# Side-chain swaps in an antibody Fv designed against a Streptomyces anti-sigma factor antagonist

Target, the Streptomyces anti-sigma factor antagonist: MAVAGGIDYDTCDTLQQTLEITDPSLPRVVVDMRQVTFMDSSGINVLLAAYRAHRGAGGWLRLAGTTGAALRALQIVGLDTVIDCHETVDQALRA

Starting Fv (chains prefixed H: and L:, target residues unprefixed, each chain numbered sequentially): VH: QVQLVQSGAEVKKPGSSVKVSCKASGGTLRHYPVSWVRQAPGQGLEYLGWIFVLADFAKYNEKFKGRVTITADKSTSTAYMELSSLRSEDTAVYYCARHQLPSPRHESFYYWGQGTMVTVSS VL: DVVMTQSPLSLPVTLGQPASISCRSSQSLVDSDGDTYLYWFQQRPGQSPRRLIYKVSNRDSGVPDRFSGSGSGTDFTLKISRVEAEDVGVYYCMQQFKFPQTFGQGTKLEIK

Modelled complex:
Amino acid sequence: MAVAGGIDYDTCDTLQQTLEITDPSLPRVVVDMRQVTFMDSSGINVLLAAYRAHRGAGGWLRLAGTTGAALRALQIVGLDTVIDCHETVDQALRA
Amino acid sequence: QVQLVQSGAEVKKPGSSVKVSCKASGGTLRHYPVSWVRQAPGQGLEYLGWIFVLADFAKYNEKFKGRVTITADKSTSTAYMELSSLRSEDTAVYYCARHQLPSPRHESFYYWGQGTMVTVSS
Amino acid sequence: DVVMTQSPLSLPVTLGQPASISCRSSQSLVDSDGDTYLYWFQQRPGQSPRRLIYKVSNRDSGVPDRFSGSGSGTDFTLKISRVEAEDVGVYYCMQQFKFPQTFGQGTKLEIK
């Protein structure tokens, strides 16, 4: 799943709905972060909630291509080591 | 306009636990990290950890690992901090704090609760 | 952890005189975009902390303009141009560059 622009208070509800588990037999998602330009605490909250929900359902949520301000936001709160981050979508799918 | 109202003062014996509540009024905690900070009498401020309320995911200062648990109830806009195995040096005022806005800028600790005095004495 | 060191720890000042509080971090607080995550708080006697300054030099709404912040990298300063009686309290710097967030030891400002 690809995301672009800011992940923040104004956009986080849409992202939350998009990341809802639609197939409980396959709760697995790669979030393509390559075009994400910034992220605030609302965006982090939604990603963490989705990460927990997928893990709790026996699946996973992984990030691909997180760089720049978005990566910095995760690092400031210490979450870049909690959510699996990969350079490419293919790497995240095969992890 | 947001107010954080904390539970009342507590007196505890060594070895027991305390759970402090922090309820938002005039706003919500759902989209904001809630942080907990303490201050021993005559001492400075010490950070305990935070919770992302929507995610129900907390991260702790390693100094308190194993003794502090931070939780939240998003339906009541209330965060909780529980400290176990209390010692006399845990006597402090405990504060909750929240960011001002979930904006593109990370603006920390604008709204503070009134503080909860926890006294640990034998 | 990032260590925040304040000086002085005690600051007696005559009314109407300037005051200056130094804060030093054990590492740079500047991110790749040039933002600096250094904050100042005031705690009046018997009260909760109040944020004064965010990101080095930005005053919060309602903070008098006699308060100013400056600095870069690892060295930061809070200045009060003319100390008033209501300024009595303890002042803390804080970093939000790296988890866990950490505070300076505090500077107690008193009127002589």
């Amino acid at each position: 799943m690809a995301v672009a622009g800011g992940i923040d208070y104004d956009t986080c509800d849409t992202l939350q709905q998009t990341l809802e588990i639609t197939d409980p037999s396959l709760p697995r998602v790669v979030v393509d972060m390559r075009q994400v330009t910034f992220m605030d605490s609302s965006g982090i909250n939604v990603l963490l909630a989705a990460y927990r929900a997928h893990r709790g359902a026996g699946g996973w949520l992984r990030l691909a291509g997180t760089t720049g301000a978005a990566l910095r936001a995760l690092q400031i709160v210490g979450l870049d080591t909690v959510i699996d981050c990969h350079e490419t979508v293919d790497q995240a799918l095969r992890a | 306009q947001v107010q954080l109202v904390q539970s009342g003062a507590e007196v505890k014996k060594p070895g027991s636990s305390v759970k402090v509540s922090c309820k938002a009024s005039g706003g919500t905690l759902r989209h904001y990290p809630v942080s907990w900070v303490r201050q021993a009498p005559g001492q400075g401020l010490e950070y305990l950890g935070w919770i992302f309320v929507l995610a129900d995911f907390a991260k702790y200062n390693e100094k308190f690992k194993g003794r502090v648990t931070i939780t939240a109830d998003k339906s009541t806009s209330t965060a909780y901090m529980e400290l176990s195995s209390l010692r006399s040096e845990d006597t402090a005022v405990y504060y909750c704090a929240r960011h001002q806005l979930p904006s593109p800028r990370h603006e920390s600790f604008y709204y503070w609760g009134q503080g909860t005095m926890v006294t640990v004495s034998s | 952890d990032v260590v925040m060191t304040q000086s002085p720890l005690s600051l007696p000042v005559t009314l109407g005189q300037p005051a200056s509080i130094s804060c030093r971090s054990s590492q740079s607080l500047v991110d790749s975009d040039g933002d600096t995550y250094l904050y100042w708080f005031q705690q009046r006697p018997g009260q909760s902390p109040r944020r004064l300054i965010y990101k080095v030099s930005n005053r919060d709404s309602g903070v008098p303009d006699r308060f100013s912040g400056s600095g870069s990298g690892t060295d930061f300063t809070l200045k009060i141009s003319r100390v008033e009686a209501e300024d009595v309290g303890v002042y803390y710097c804080m970093q939000q560059f790296k988890f866990p967030q950490t505070f300076g030891q505090g500077t107690k400002l008193e009127i002589k």

All structures and effects on binding described here are computational predictions, not experimental measurements.

## CDR-H1, CDR-L1 and CDR-H3

Trial 1, H:P33Y + L:Y37W, was strongly disfavored by the calculation. In the starting design, H:Pro33 rested against Ser41 and L:Tyr37 against Ile76. The variant could not be placed reliably on the target, leaving the contacts of both larger rings unknown.

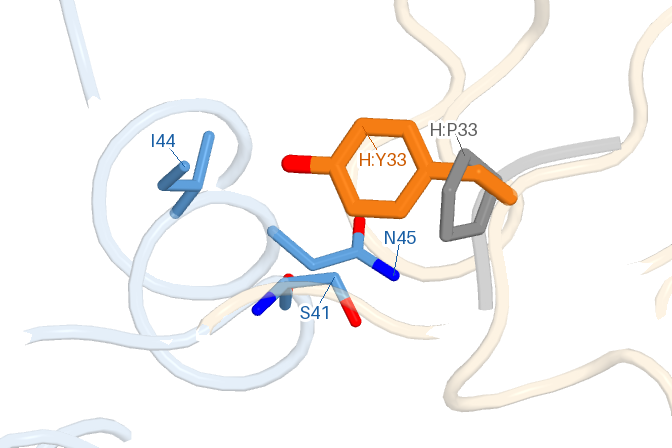
H:P33Y overlaid on the earlier pose near Ser41, Ile44 and Asn45, with the old side chain gray, the new one orange and target residues blue. In every panel, a dashed line is a polar contact in that particular model; the description keeps to bonds found in a majority of the models.

Trial 2, H:S103T + H:H106K + L:Y37W, was favored and became the parent sequence, the basis for further swaps. H:Ser103 and H:His106 had only grazed Asp40, whereas H:Thr103 packed against Phe38 and Asp40, and H:Lys106 formed a salt bridge with Asp10. L:Trp37 still met Ile76. Elsewhere, H:Gln100 gained hydrogen bonds to Ser41, and H:Asp56 lost its salt bridge with Arg52. An added methyl group and a positive charge plausibly suited this aromatic and acidic patch, although no swap was isolated.

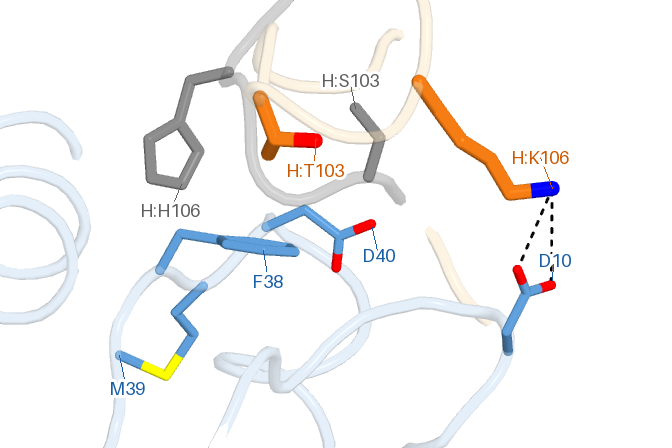
H:S103T + H:H106K near Asp10, Phe38 and Asp40, with the old binder overlaid on the new pose.

The calculation favored H:F109Y in trial 3, and it was carried forward. Neither ring touched the target steadily, so the added hydroxyl probably acted indirectly. H:Leu101 gained packing with Ser41 and Ile44, and the H:His31 backbone switched its hydrogen bond from Ser42 to Ser41. H:Tyr32 lost contact with Tyr9, as did H:Leu54 with Val46.

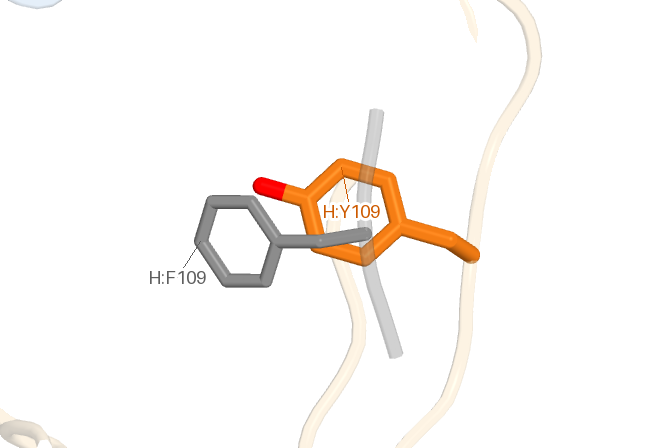
H:F109Y, with no target residue close enough to draw.

H:E107P, in trial 4, was disfavored. Neither residue made steady target contact, but the contact changes of trial 3 were reversed. Proline may have restricted the loop shape that brought H:Leu101 against the target.

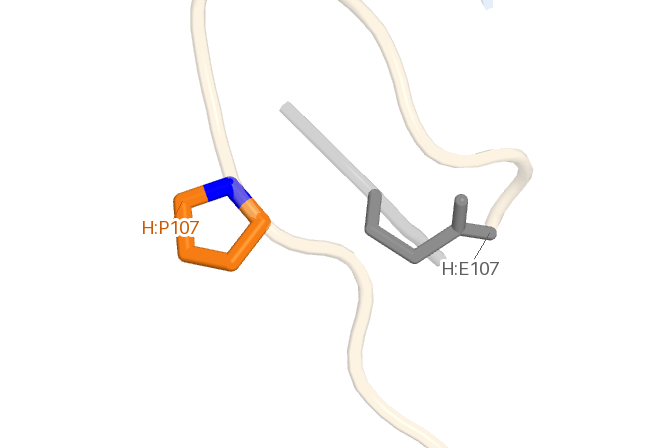
H:E107P, with the old binder overlaid on the new pose and no target residue nearby.

Trial 5 made H:P33Y alone, which was strongly disfavored. Proline had contacted Ser41, and with tyrosine no dependable complex emerged. In this background, the bulkier ring may have lacked room.

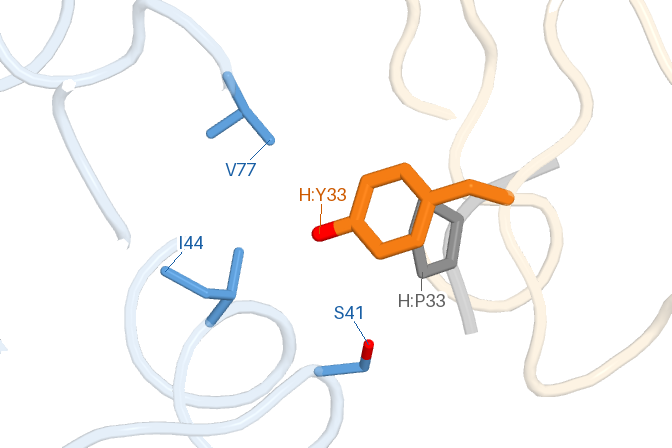
H:P33Y beside Ser41, Ile44 and Val77.

In trial 6, H:V34F + H:Q100T + L:W37Y was strongly disfavored. H:Gln100 had packed against Asp40 and Ser41 and hydrogen-bonded to the latter, which the shorter threonine scarcely reached. H:Phe34, like valine, made no steady contact. L:Tyr37 retained Arg72 and Ile76, though the L:Gln96 backbone lost its bond to Arg72. Lost hydrogen bonds probably contributed, but the swaps' effects were not separable.

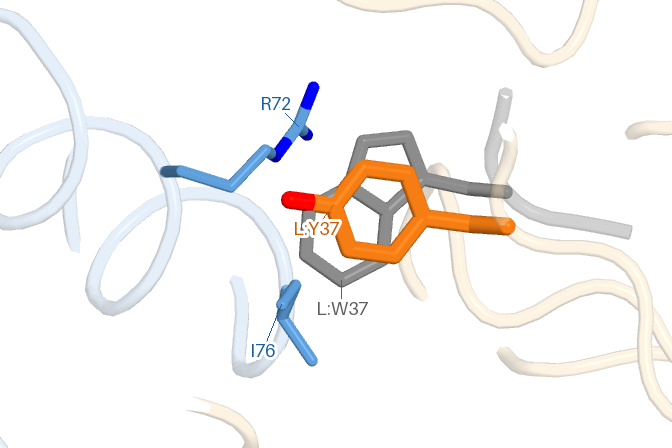
L:W37Y beside Arg72 and Ile76.

## Heavy-chain loops around Asn45 and Phe38

Trial 7, H:P33Y + H:V53L, was favored and became the parent sequence. H:Tyr33 lay against the hydrophobic Val77, replacing proline's contact with Ser41, while H:Leu53, like valine, only brushed Asn45. The backbones of H:His31 and H:Tyr32 gained hydrogen bonds to Ser42 and Asn45, respectively. Comparison with trial 5 suggested that leucine allowed the tyrosine to fit, although its own target contacts did not explain how.

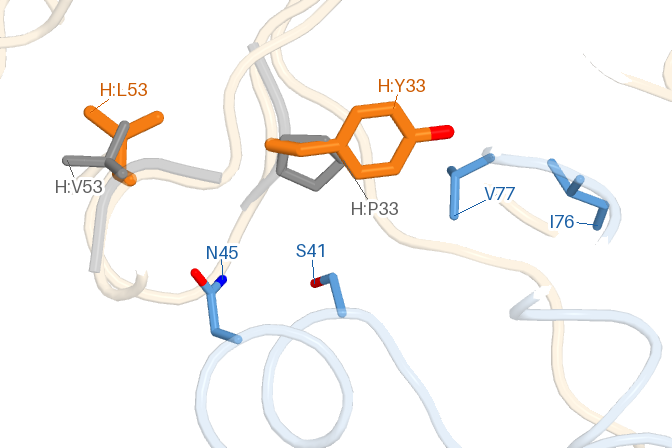
H:P33Y + H:V53L among Ser41, Asn45, Ile76 and Val77.

The calculation disfavored H:L53H + H:T103Y + H:R105V in trial 8. H:His53 gained a backbone hydrogen bond to Asn45. However, H:Tyr103 kept Phe38 without Asp40, H:Val105 lost arginine's contact with Phe38, and H:Gln100 released Asp40 and the Ser41 backbone. These losses may have outweighed the gains.

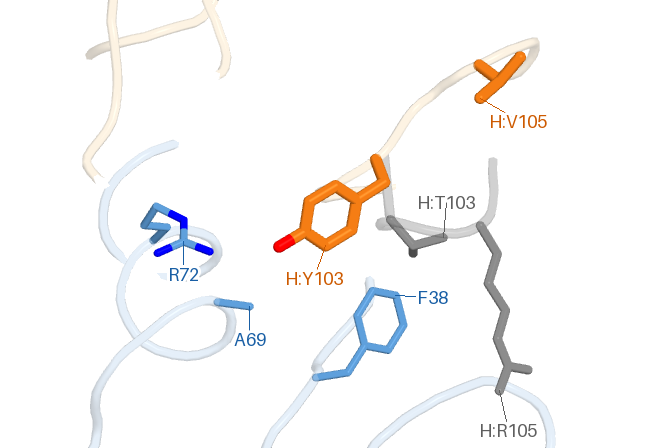
H:T103Y + H:R105V near Phe38, Ala69 and Arg72, with the old binder overlaid on the new pose.

Trial 9, H:Y32W + L:D31N, was disfavored. H:Trp32 preserved the backbone bond to Asn45, and L:Asn31 still touched Arg72. Possible costs were the removal of a negative charge beside that arginine and the loss of hydrogen bonds from H:His31 to Ser42 and from H:Gln100 to Asp40.

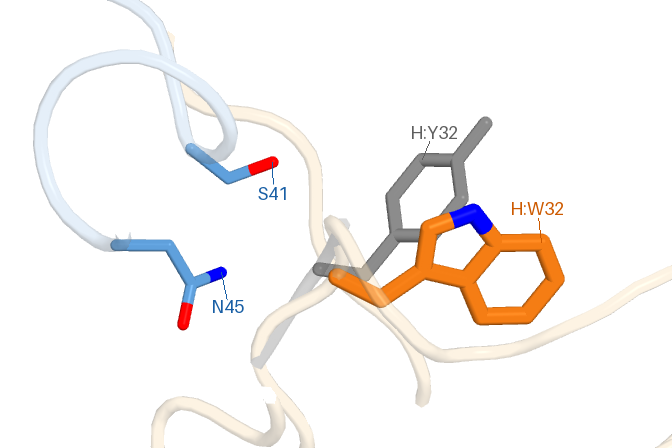
H:Y32W beside Ser41 and Asn45.

In trial 10, H:A55Y + H:T103N was strongly disfavored. No reliable binding arrangement was predicted. H:Ala55 had nestled against Asn45, Leu48 and Ala49 with its backbone bonded to Asn45 and Arg52, probably leaving little space for tyrosine. Replacing H:Thr103 beside Phe38 and Asp40 could also have contributed.

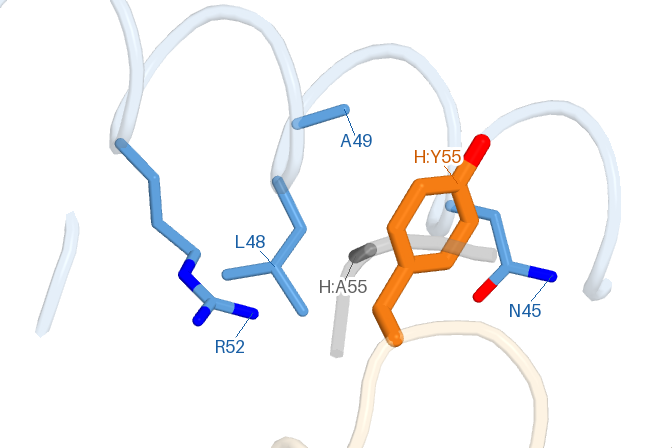
H:A55Y among Asn45, Leu48, Ala49 and Arg52.

H:Q100T alone was disfavored in trial 11. Glutamine had hydrogen-bonded to Asp40 and to the side chain and backbone of Ser41, whereas threonine only skimmed Ser41. CDR-H1 also lost backbone bonds to Ser41, Ser42 and Asn45. Polarity without glutamine's reach appeared insufficient.

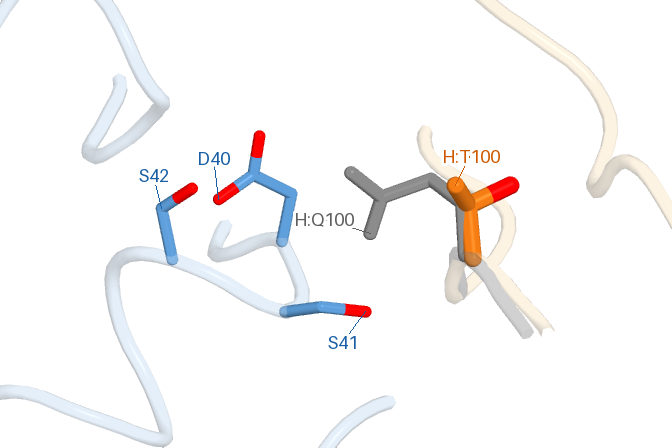
H:Q100T beside Asp40, Ser41 and Ser42.

Trial 12, H:R30H, was essentially neutral and was not retained. A marginal contact with Asn45 became a backbone hydrogen bond, with no evident computed benefit.

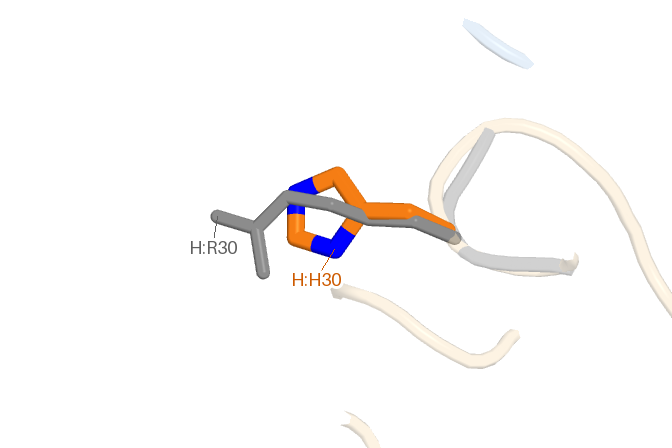
H:R30H, with no target residue close enough to draw.

The calculation disfavored H:P104F in trial 13. Proline had touched Phe38 and Ala69, but phenylalanine met only Phe38, and H:Gln100 lost its bond to Asp40. The compact, rigid proline probably positioned the loop better.

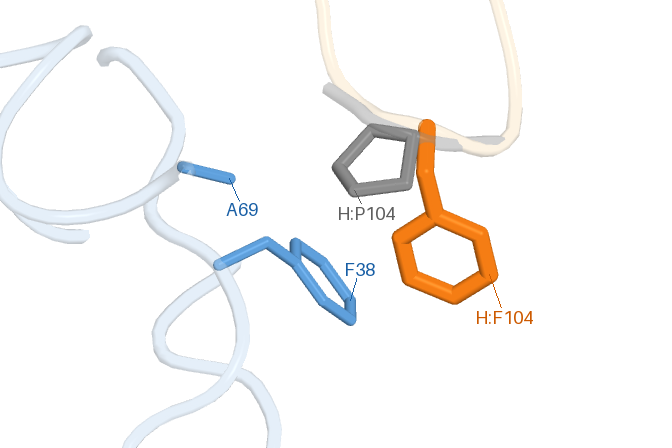
H:P104F beside Phe38 and Ala69.

## The Leu48 and Val77 surface and the Arg72 edge

Trial 14, H:F52H + L:D31W, was disfavored. H:His52 kept phenylalanine's contacts with Ile44, Asn45, Leu48 and Val77 but lost Ser41. L:Trp31 retained Arg72, reached Gly68 and Leu71, and hydrogen-bonded to Gln75. Placing a polar ring on a largely hydrophobic surface may have cost more than these additions returned.

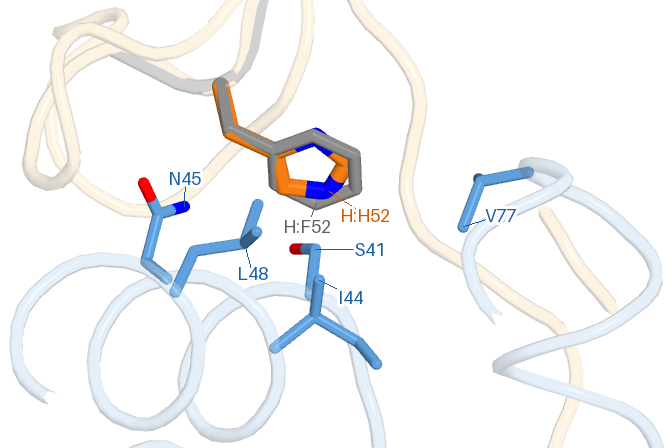
H:F52H among Ser41, Ile44, Asn45, Leu48 and Val77.

L:F97M made little difference in trial 15, leaving the parent sequence unchanged. Both residues bonded to Arg72 through their backbone, which probably explained the tolerance.

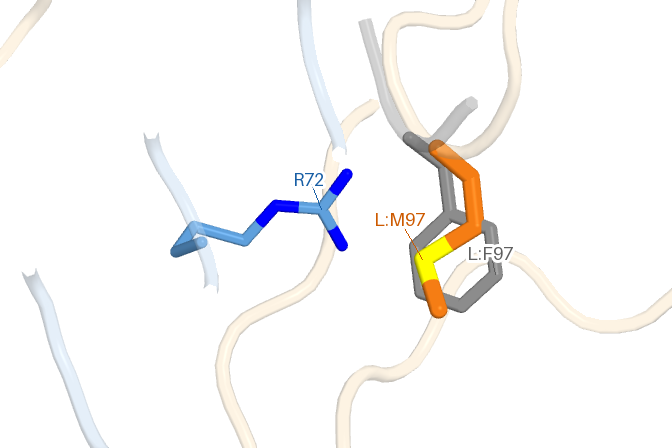
L:F97M beside Arg72.

In trial 16, H:F52V + H:K59E + H:R105E was strongly disfavored. The complex could not be modelled with confidence. The swaps shrank the broadly engaged H:Phe52 and reversed the charges of H:Lys59, which had touched Gly78, and H:Arg105, which had touched Phe38. Any of these could have been responsible.

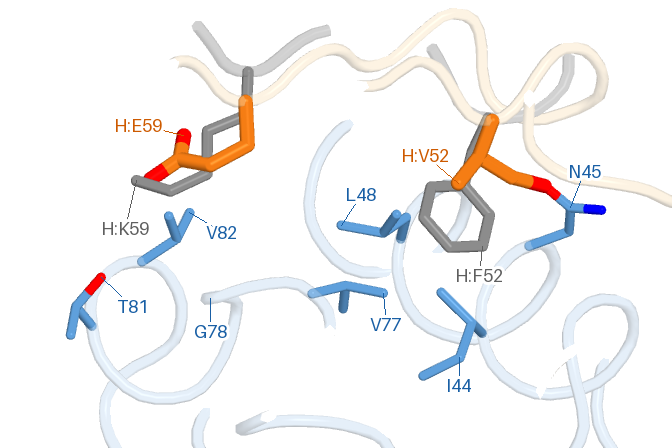
H:F52V + H:K59E near Ile44, Leu48, Val77 and Gly78.

The calculation strongly disfavored the single swap H:F52T in trial 17. Threonine touched and hydrogen-bonded to Asn45 but gave up Ser41, Ile44, Leu48 and Val77, and neighboring backbone bonds to Ser42 and Asn45 disappeared. A small polar group apparently could not replace the ring's hydrophobic coverage.

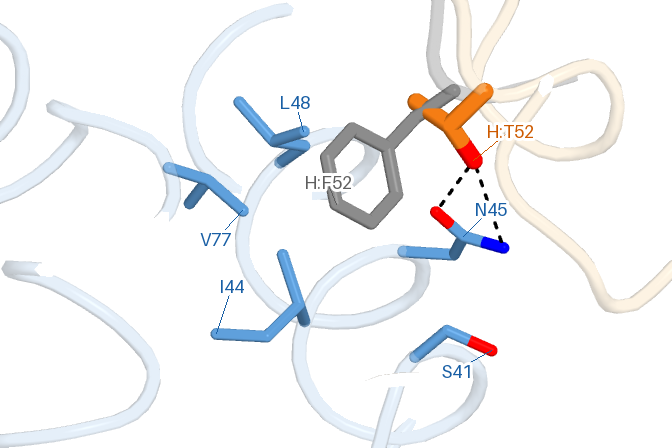
H:F52T among Ser41, Ile44, Asn45, Leu48 and Val77.

## The Asp40 and Ser41 patch

Trial 18, H:Q100R + L:W37Y, was disfavored. H:Arg100 hardly contacted Ser41 and lacked glutamine's hydrogen bonds, while L:Tyr37 kept Arg72 and Ile76. H:Arg30 gained a salt bridge with Asp13, but H:His31 and H:Tyr32 lost the same backbone bonds as in trial 11. This suggested that glutamine's fit mattered more than a positive charge near Asp40, although arginine was not tested alone.

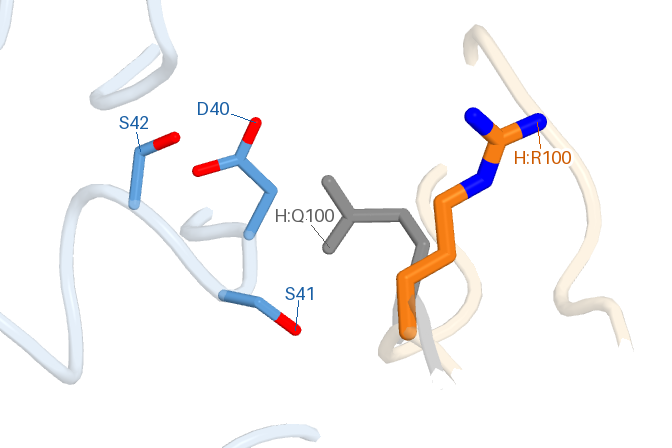
H:Q100R beside Asp40, Ser41 and Ser42.

## The whole interface

The best design came from trial 7 and carried H:P33Y + H:V53L + H:S103T + H:H106K + H:F109Y + L:Y37W. The calculation strongly favored it over the start, and its interface was predicted with confidence.

Final sequence: VH: QVQLVQSGAEVKKPGSSVKVSCKASGGTLRHYYVSWVRQAPGQGLEYLGWIFLLADFAKYNEKFKGRVTITADKSTSTAYMELSSLRSEDTAVYYCARHQLPTPRKESYYYWGQGTMVTVSS VL: DVVMTQSPLSLPVTLGQPASISCRSSQSLVDSDGDTWLYWFQQRPGQSPRRLIYKVSNRDSGVPDRFSGSGSGTDFTLKISRVEAEDVGVYYCMQQFKFPQTFGQGTKLEIK

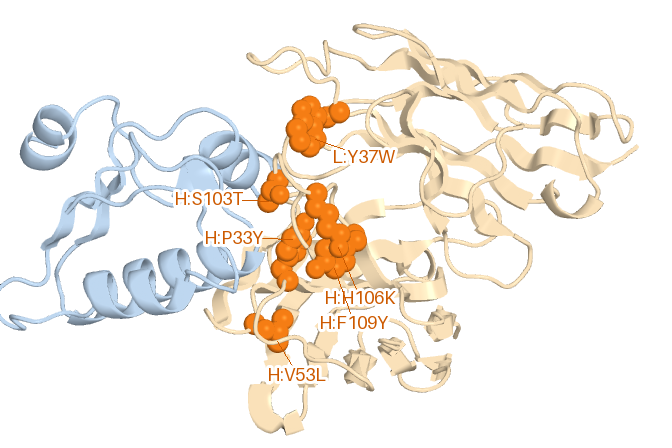
The final complex, with the target pale blue, the binder pale orange and side chains differing from the start as orange spheres.

The predictions favored a hydrophobic aromatic ring, H:Phe52, against Ile44, Leu48 and Val77, and an amide, H:Gln100, long enough to hydrogen-bond to Asp40 and Ser41. Around them, the preferred design placed the small H:Ala55 close to the Asn45 helix and the compact H:Thr103 and H:Pro104 on Phe38. The aromatic H:Tyr33, H:Trp50, L:Trp37 and L:Phe99 covered the Ile76 and Val77 surface. Residues with little direct contact also mattered: H:Tyr109 was favored by itself, and H:Tyr33 only alongside H:Leu53.

The predictions argued against smaller or polar replacements for H:Phe52, threonine in place of H:Gln100, phenylalanine in place of H:Pro104 and proline in place of H:Glu107. On the weaker evidence of combined swaps, they also favored keeping H:Ala55 small and preserving the charges of H:Lys59, H:Arg105 and L:Asp31.